Nanobody recognition of a lysozyme inhibitor domain from Moraxella lincolnii

An exposed beta sheet poses a mixed chemical problem: hydrophobic and charged side chains lie close together, and a binder must cover the former without leaving the latter buried and unpaired. The site in this case, a set of strands and an adjoining loop, belonged to the C-type lysozyme inhibitor domain-containing protein of Moraxella lincolnii. All structures and binding outcomes described here were predicted by computer, and none was measured.

Target sequence: MKNLTKLIIATPAVALLAACATTPPVATTVGQIESFTCENDANVNAQYATNGDWANLTITMPELGLDNQAVTLKNAVTASGMRFVNDTNPNSTYEWHTKGDIGILSIVATDGNEYSVSCQK

Starting nanobody: QVQLQESGGGLVQAGGSLRLTCALSERSSSLRYLGWFRQPPGKEREFVASLRRRDGRTHYTDSVKGRFTISRDNAENTLYLQMNSLKTEDTAVYYCAASDSLSWTRDFSFLYWGQGTQVTVSS

Modelled complex:
């Protein structure tokens, strides 16, 4: 006598895996950003390749009208510390020379004048 | 490749004068700055004077301005430091140095160094 169909709700446990980061972690090729406070209201943020071959600088230097100017410099010969140079721009040269907590930013500007500031972490 | 040798150091009374000489090797075509540094007893090496090779512009640390003169003889490839009105605080080992760097104020910017010459100023 008379069928009453009871709806049985089976809830399958579906584990949804979030595949947000399927890419393995990429080994860092650069170190931490190092911040330097410099003479004449200048500052330098420096980030170095872990192999020592280059440095990425972000330069603020009001004397030259630089405001967060990005420059990549290549390793250069030095007796002490680390030295980096960019001379690929025909009108200017950048030099970043560091030892310990001290850095020296030096620039030959497009007018041929030389500028140098001492910096400290 | 570049070789530097200091001479002319010695003992002198306060108020006296000395002239230091630095002989450079012939092979120095890439150098930008020539300089004198000193290391006082128990202190780190400090900047004294520099000379830019291109145009002869000079720089001096404040404590020696008006008393010391850096100069160069191109014909003899020689750097000089004339030191007048010497004070006891000028006692140090004096080094000449050379660099292709754009900077002149720190010893780590200089690539080539002499062995040093002792200057002792007695009161």
């Amino acid at each position: 006598m008379k069928n009453l169909t009871k709806l049985i709700i089976a809830t399958p446990a579906v584990a949804l895996l979030a595949a947000c980061a399927t890419t393995p972690p990429v080994a860092t090729t650069v170190g931490q950003i190092e911040s330097f406070t410099c003479e004449n209201d200048a500052n330098v943020n420096a980030q170095y390749a872990t192999n020592g071959d280059w440095a990425n600088l972000t330069i603020t230097m009001p004397e030259l009208g630089l405001d967060n100017q990005a420059v990549t410099l290549k390793n250069a010969v030095t007796a002490s510390g680390m030295r980096f140079v960019n001379d690929t721009n025909p009108n200017s040269t950048y030099e970043w020379h560091t030892k310990g907590d001290i850095g020296i930013l030096s620039i030959v500007a497009t007018d041929g004048n030389e500028y140098s500031v001492s910096c400290q972490k | 490749q570049v070789q530097l040798q200091e001479s002319g150091g010695g003992l002198v009374q306060a108020g006296g004068s000395l002239r230091l000489t630095c002989a450079l090797s012939e092979r120095s075509s890439s150098l930008r700055y020539l300089g004198w540094f000193r290391q006082p007893p128990g202190k780190e090496r400090e900047f004294v004077a520099s000379l830019r090779r291109r145009d002869g512009r000079t720089h001096y640390t404040d404590s020696v301005k008006g008393r010391f003169t850096i100069s160069r003889d191109n014909a003899e490839n020689t750097l000089y430091l004339q030191m007048n009105s010497l004070k006891t605080e000028d006692t140090a080992v004096y080094y000449c140095a050379a660099s292709d760097s754009l900077s002149w104020t720190r010893d780590f910017s200089f690539l080539y160094w002499g062995q040093g010459t002792q200057v002792t100023v007695s009161s």

Residues are numbered sequentially along each chain, without an antibody numbering scheme. The target's strands presented hydrophobic Ile102, Ile104 and Val108 among polar and charged Arg83, Glu95, His97 and Glu114, while the loop supplied Val77 to Ser80. The binder's CDR3 covered most of this surface, and CDR1 and CDR2 converged on target Glu114. Each design was made from, and compared with, the best so far, called the reference.

1. Binder Arg52 was changed to Asp and Ser101 to Phe. The arginine had formed a salt bridge with target Glu114, and the serine a hydrogen bond with target Glu95. The modelled interaction got much weaker, and no reliable pose emerged. Charge repulsion or the loss of the hydroxyl could have been responsible, but the two were not separated.

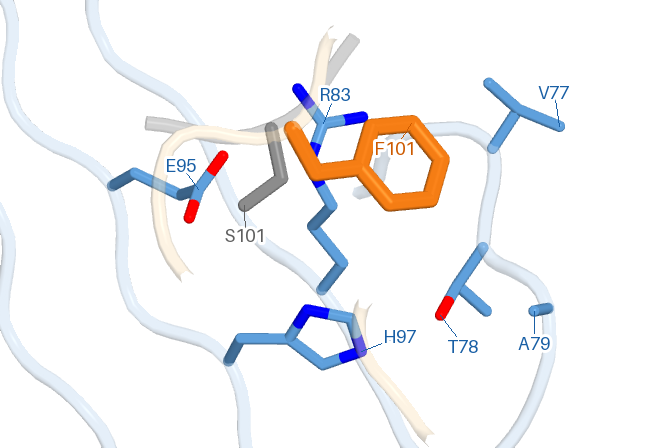
Ser101 to Phe near target Arg83, Glu95 and His97, with the old side chain gray, the new one orange and target residues blue. These views use one predicted model apiece and draw its polar contacts as dashes; some don't hold up in repeat predictions, and the text doesn't count them.

2. Binder Tyr33 was mutated to Asn and Phe110 to Lys. Tyr33 had hydrogen-bonded to target Glu114, whereas Phe110 had only grazed target Ala79. The pair was predicted to impair binding severely. The nanobody could not be placed with confidence, and the loss of either aromatic side chain might have been the cause.

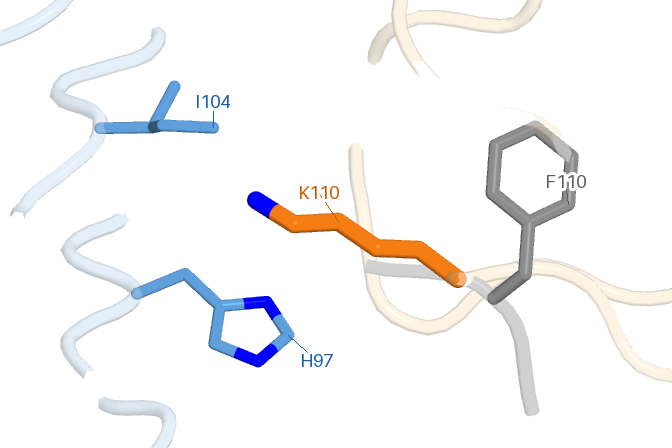
Phe110 to Lys, with target His97 and Ile104.

3. In CDR3, Leu102 was changed to His. The leucine had rested against target Thr93, Glu95, Ser106 and Val108, with a backbone hydrogen bond to Glu95. The modelled interaction weakened. No dependable structure was obtained, but a flat, polar imidazole was plausibly a poor substitute for an aliphatic group beside Val108.

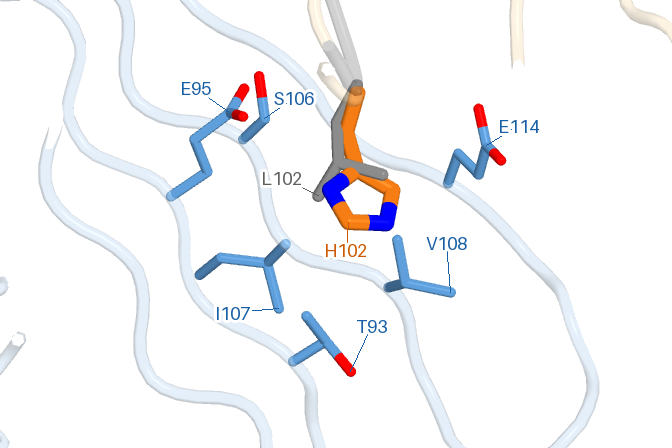
Leu102 to His among target Thr93, Glu95, Ser106 and Val108.

4. Binder Asp100, the salt-bridge partner of target Arg83, was mutated to Glu. This was predicted to impair binding, and the pose became uncertain. Because the charge was conserved, the extra methylene probably misplaced the carboxylate or disturbed CDR3.

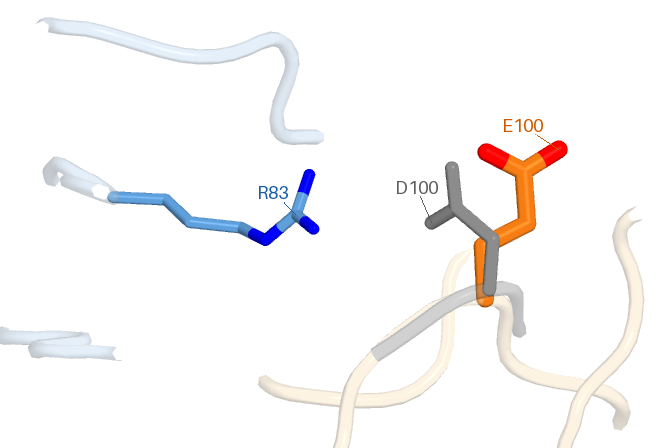
Asp100 to Glu beside target Arg83.

5. Ser28, a CDR1 residue without lasting target contact, was changed to Asp. The modelled interaction got stronger, and this design became the reference. Asp28 made no steady contact either, and binder Phe108 lost its contact with target Thr98. The contacts did not explain the gain; an effect on loop shape or overall charge was possible.

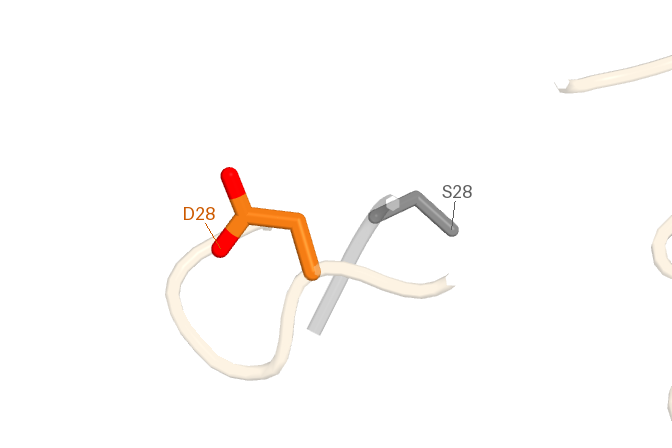
Ser28 to Asp, with no target residue near enough to draw.

6. Binder Arg32 was changed to Asn and Phe108 to Arg. Arg32 had paired with target Glu114, while Phe108 had lain against target His97, Lys99, Ile102 and Ile104, with a backbone hydrogen bond to His97. A much weaker modelled interaction followed, without a trustworthy pose. Losing the ion pair, putting a cation beside Lys99 and the isoleucines, or both could have accounted for it.

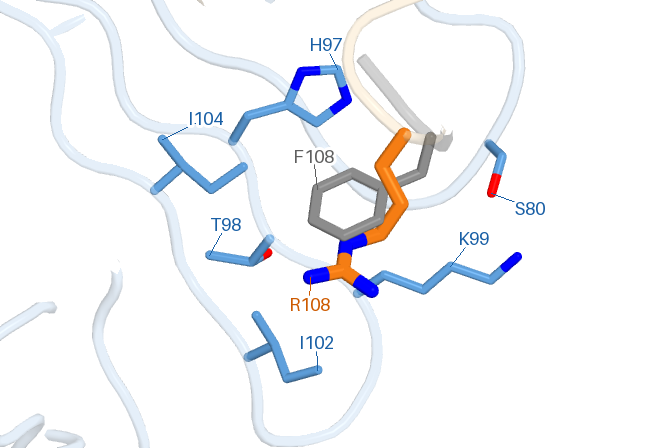
Phe108 to Arg, overlaid on the earlier pose, with target His97, Lys99, Ile102 and Ile104.

7. Binder Phe110, in marginal contact with target Ala79, was mutated to Asn. The change was predicted to impair binding greatly, and the complex was left ill defined. So slight a contact could hardly explain this. The ring may instead have supported the fold of CDR3, which would also fit design 2.

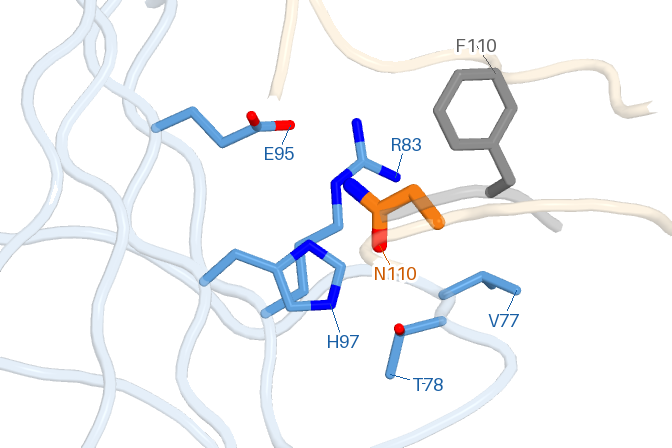
Phe110 to Asn, overlaid on the earlier pose, with target Val77, Thr78, Arg83 and His97.

8. In CDR3, Ser103, which had leaned on target Ile104, was changed to Ala. The modelled interaction became weaker. Alanine kept that contact, and binder Leu102 gained one with target Ile107, so no lost contact explained the result. The hydroxyl may have suited its partly polar surroundings better.

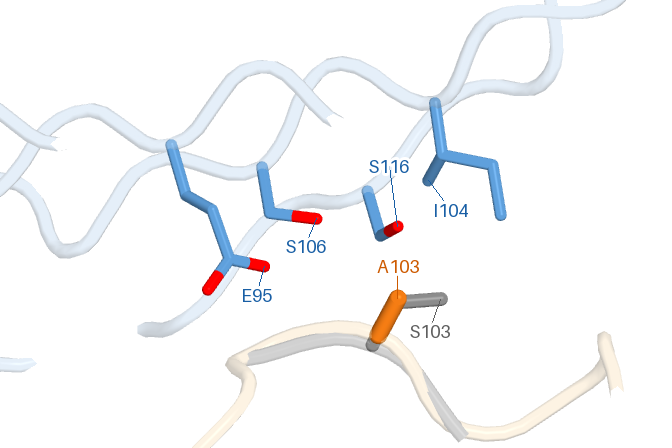
Ser103 to Ala near target Ile104, Ser106 and Ser116.

9. Binder Asp100 was mutated to Tyr. In the reference it held target Arg83 through both a salt bridge and a backbone hydrogen bond. Predicted binding was badly impaired, and no clear arrangement of the chains remained. A bulky neutral ring presumably could not replace a compact anion beside the guanidinium group.

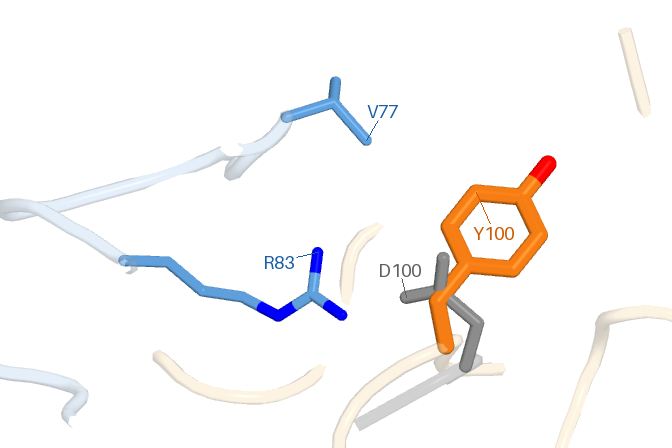
Asp100 to Tyr, with target Val77 and Arg83.

10. The mutation of binder Asp100 to Glu was repeated with Asp28 present, again altering the partner of target Arg83. This time the modelled interaction got far weaker. The pose was again unreliable, but together with designs 4 and 9 the result suggested that side-chain length mattered here and that charge alone was insufficient.

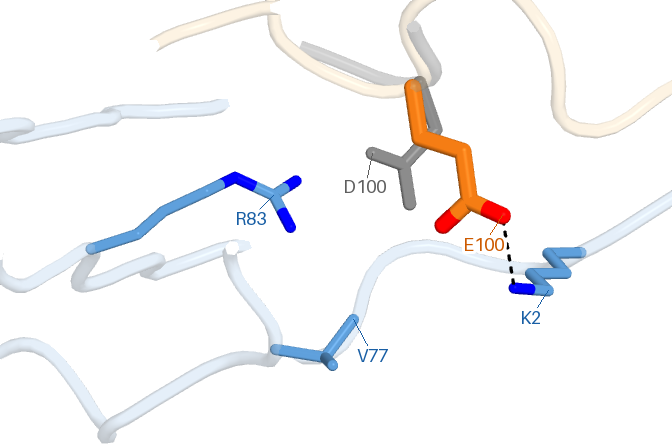
Asp100 to Glu, with target Lys2, Val77 and Arg83.

11. In CDR2, Arg52 was changed to Lys and Arg57 to Gly. Arg52 had lain against target Glu114 in a salt bridge, and Arg57 had no persistent target contact. The pair was predicted to improve binding, and both were carried forward in the new reference. Lys52 kept the salt bridge without the packing, Gly57 made no steady contact, and binder Tyr33 lost its hydrogen bond to Glu114. These changes offered no clear reason for the gain, and neither mutation could be credited alone.

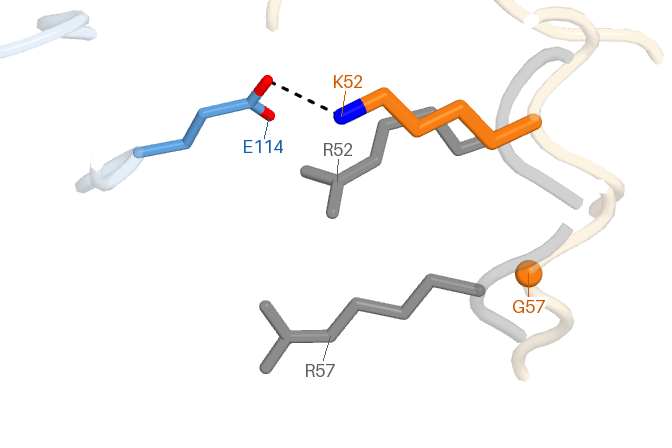
Arg52 to Lys and Arg57 to Gly, with target Glu114.

12. Binder Leu102, still seated on target Thr93, Glu95, Ser106 and Val108, was mutated to Val. This weakened the modelled interaction. Valine touched only target Ser106 and Glu114 and lacked the backbone hydrogen bond to Glu95. Binder Phe108 also gained contact with target Ser80, while binder Leu111 left target Ala79. The shorter, beta-branched side chain apparently failed to span the patch and let CDR3 shift.

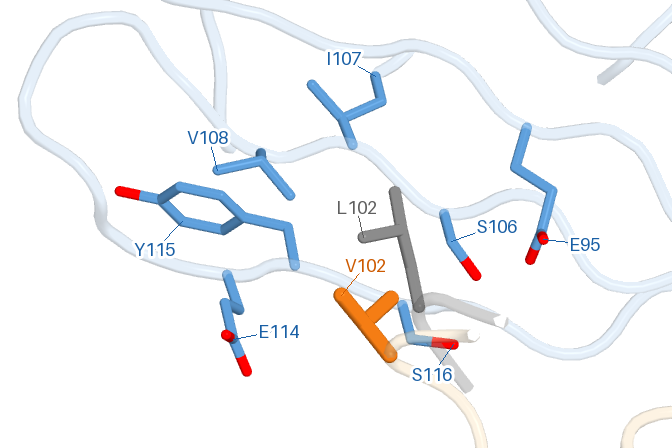
Leu102 to Val among target Glu95, Ser106, Val108 and Glu114.

13. In CDR3, Ser109, which had only brushed target His97 and Ile104, was changed to Leu. The modelled interaction got much stronger, making this design the reference. Leucine settled against both residues, and binder Ser103 gained a hydrogen bond to target Ser116. The larger hydrophobic group probably buried surface that serine had left exposed.

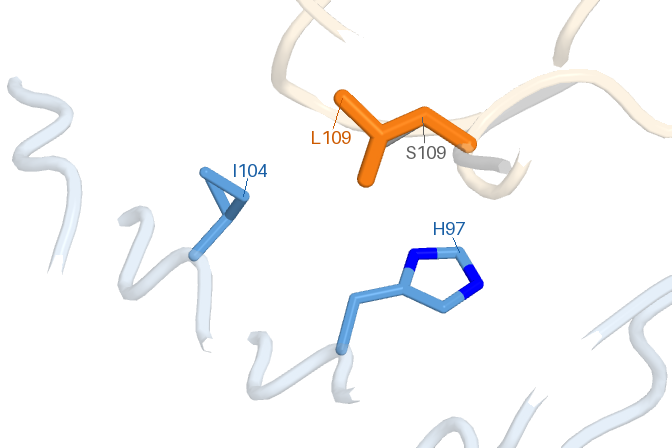
Ser109 to Leu beside target His97 and Ile104.

14. Binder Leu102 was changed to Phe and Leu109 to Ile. The former had covered target Thr93, Glu95, Ser106 and Val108, the latter target His97 and Ile104. Together the mutations were predicted to impair binding. Phe102 lost Ser106 but kept the other contacts, and Ile109 kept both partners. A poorer fit at either position seemed likely, since both remained hydrophobic.

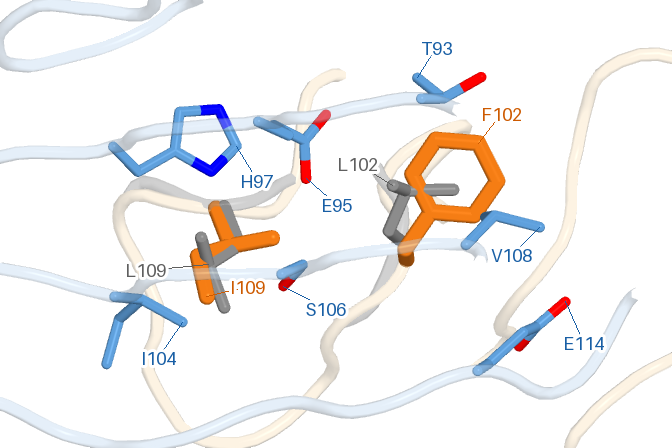
Leu102 to Phe and Leu109 to Ile, with target Glu95, His97, Ile104, Ser106 and Val108.

15. Binder Leu109 was mutated to Ile and Leu111 to Phe. Leu109 had contacted target His97 and Ile104, and Leu111 the target loop at Thr78 and Ala79. The modelled interaction weakened sharply, leaving no credible pose. Ile109 had been compatible with a defined complex in design 14, so crowding by Phe111 was a reasonable suspicion, though that mutation was never tested alone.

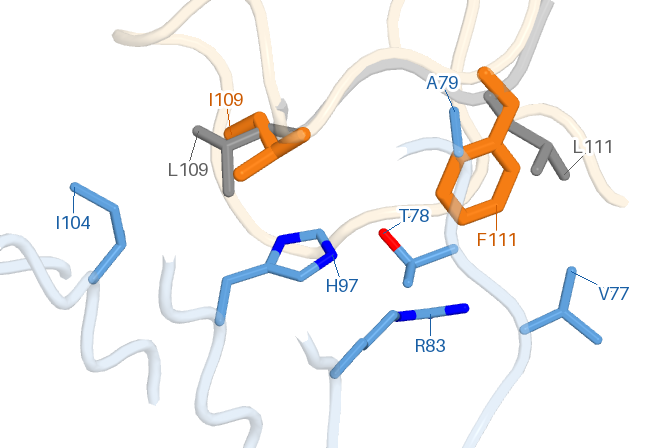
Leu111 to Phe and Leu109 to Ile, with target Thr78, Ala79, His97 and Ile104.

16. Binder Leu109, lying against target His97 and Ile104, was changed to Ala. A large impairment of binding was predicted. Alanine scarcely reached His97, and binder Ser103 exchanged its hydrogen bond to target Ser116 for contact with Ile104. This near reversal of design 13 supported the inference that position 109 needed enough bulk to reach the sheet.

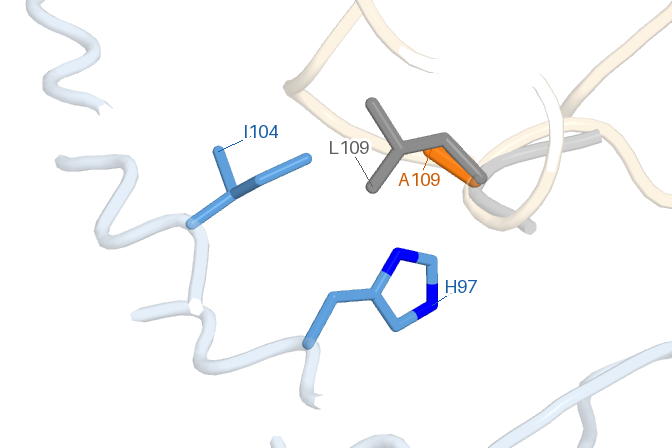
Leu109 to Ala beside target His97 and Ile104.

17. Binder Leu102, in contact with target Thr93, Glu95, Ser106 and Val108, was mutated to Arg. The modelled interaction became far weaker. Arginine retained the Val108 contact and the backbone hydrogen bond to Glu95, and formed a salt bridge with target Glu114. However, binder Arg32 lost its own bridge to Glu114, and binder Ser103 its bond to target Ser116. The new ion pair seemingly just displaced an existing one, at the expense of leucine's packing.

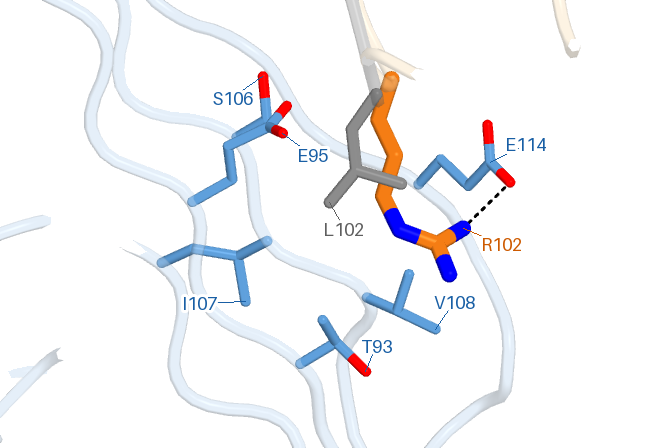
Leu102 to Arg among target Thr93, Glu95, Val108 and Glu114.

The best design overall was design 13, which combined Ser28 to Asp, Arg52 to Lys, Arg57 to Gly and Ser109 to Leu. Its modelled interaction was much stronger than that of the starting nanobody, and its interface was predicted with confidence.

Final nanobody: QVQLQESGGGLVQAGGSLRLTCALSERDSSLRYLGWFRQPPGKEREFVASLKRRDGGTHYTDSVKGRFTISRDNAENTLYLQMNSLKTEDTAVYYCAASDSLSWTRDFLFLYWGQGTQVTVSS

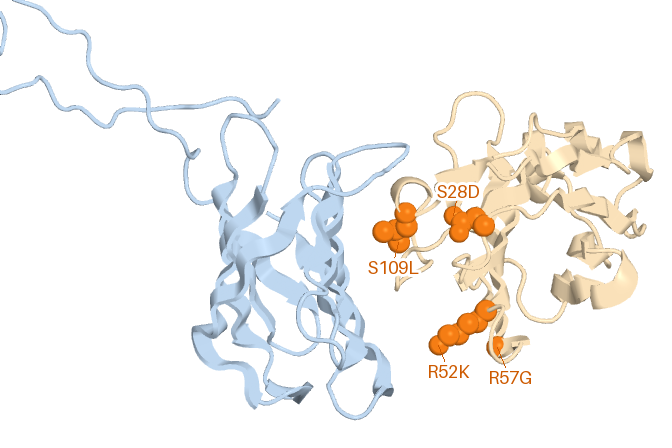
The final complex, with the target pale blue, the binder pale orange and side chains that differ from the start as orange spheres.

The predictions favored a CDR3 whose hydrophobic side chains closely matched the target's surface. Binder Leu102 covered target Thr93, Glu95, Ser106 and Val108, and Leu109 covered target His97 and Ile104. Binder Phe108 and Arg106 lay over target Ile102 and Ile104, and Leu111 met the target loop, although these three were not tested individually. Binder Phe110 was favored despite its minimal contact.

Around this core, the preferred design had a short acid, Asp100, facing target Arg83, and small polar residues, Ser101 and Ser103, hydrogen-bonded to target Glu95 and Ser116 respectively. The binder cations Arg32, Lys52 and Arg54 surrounded target Glu114. Away from the interface, binder Asp28 helped for reasons unexplained. The predictions argued against lengthening or neutralizing binder Asp100, removing the hydroxyl at 103, or placing a small residue at 109 or a polar one at 110. They also disfavored every design that replaced Leu102, even when the replacement made a new salt bridge.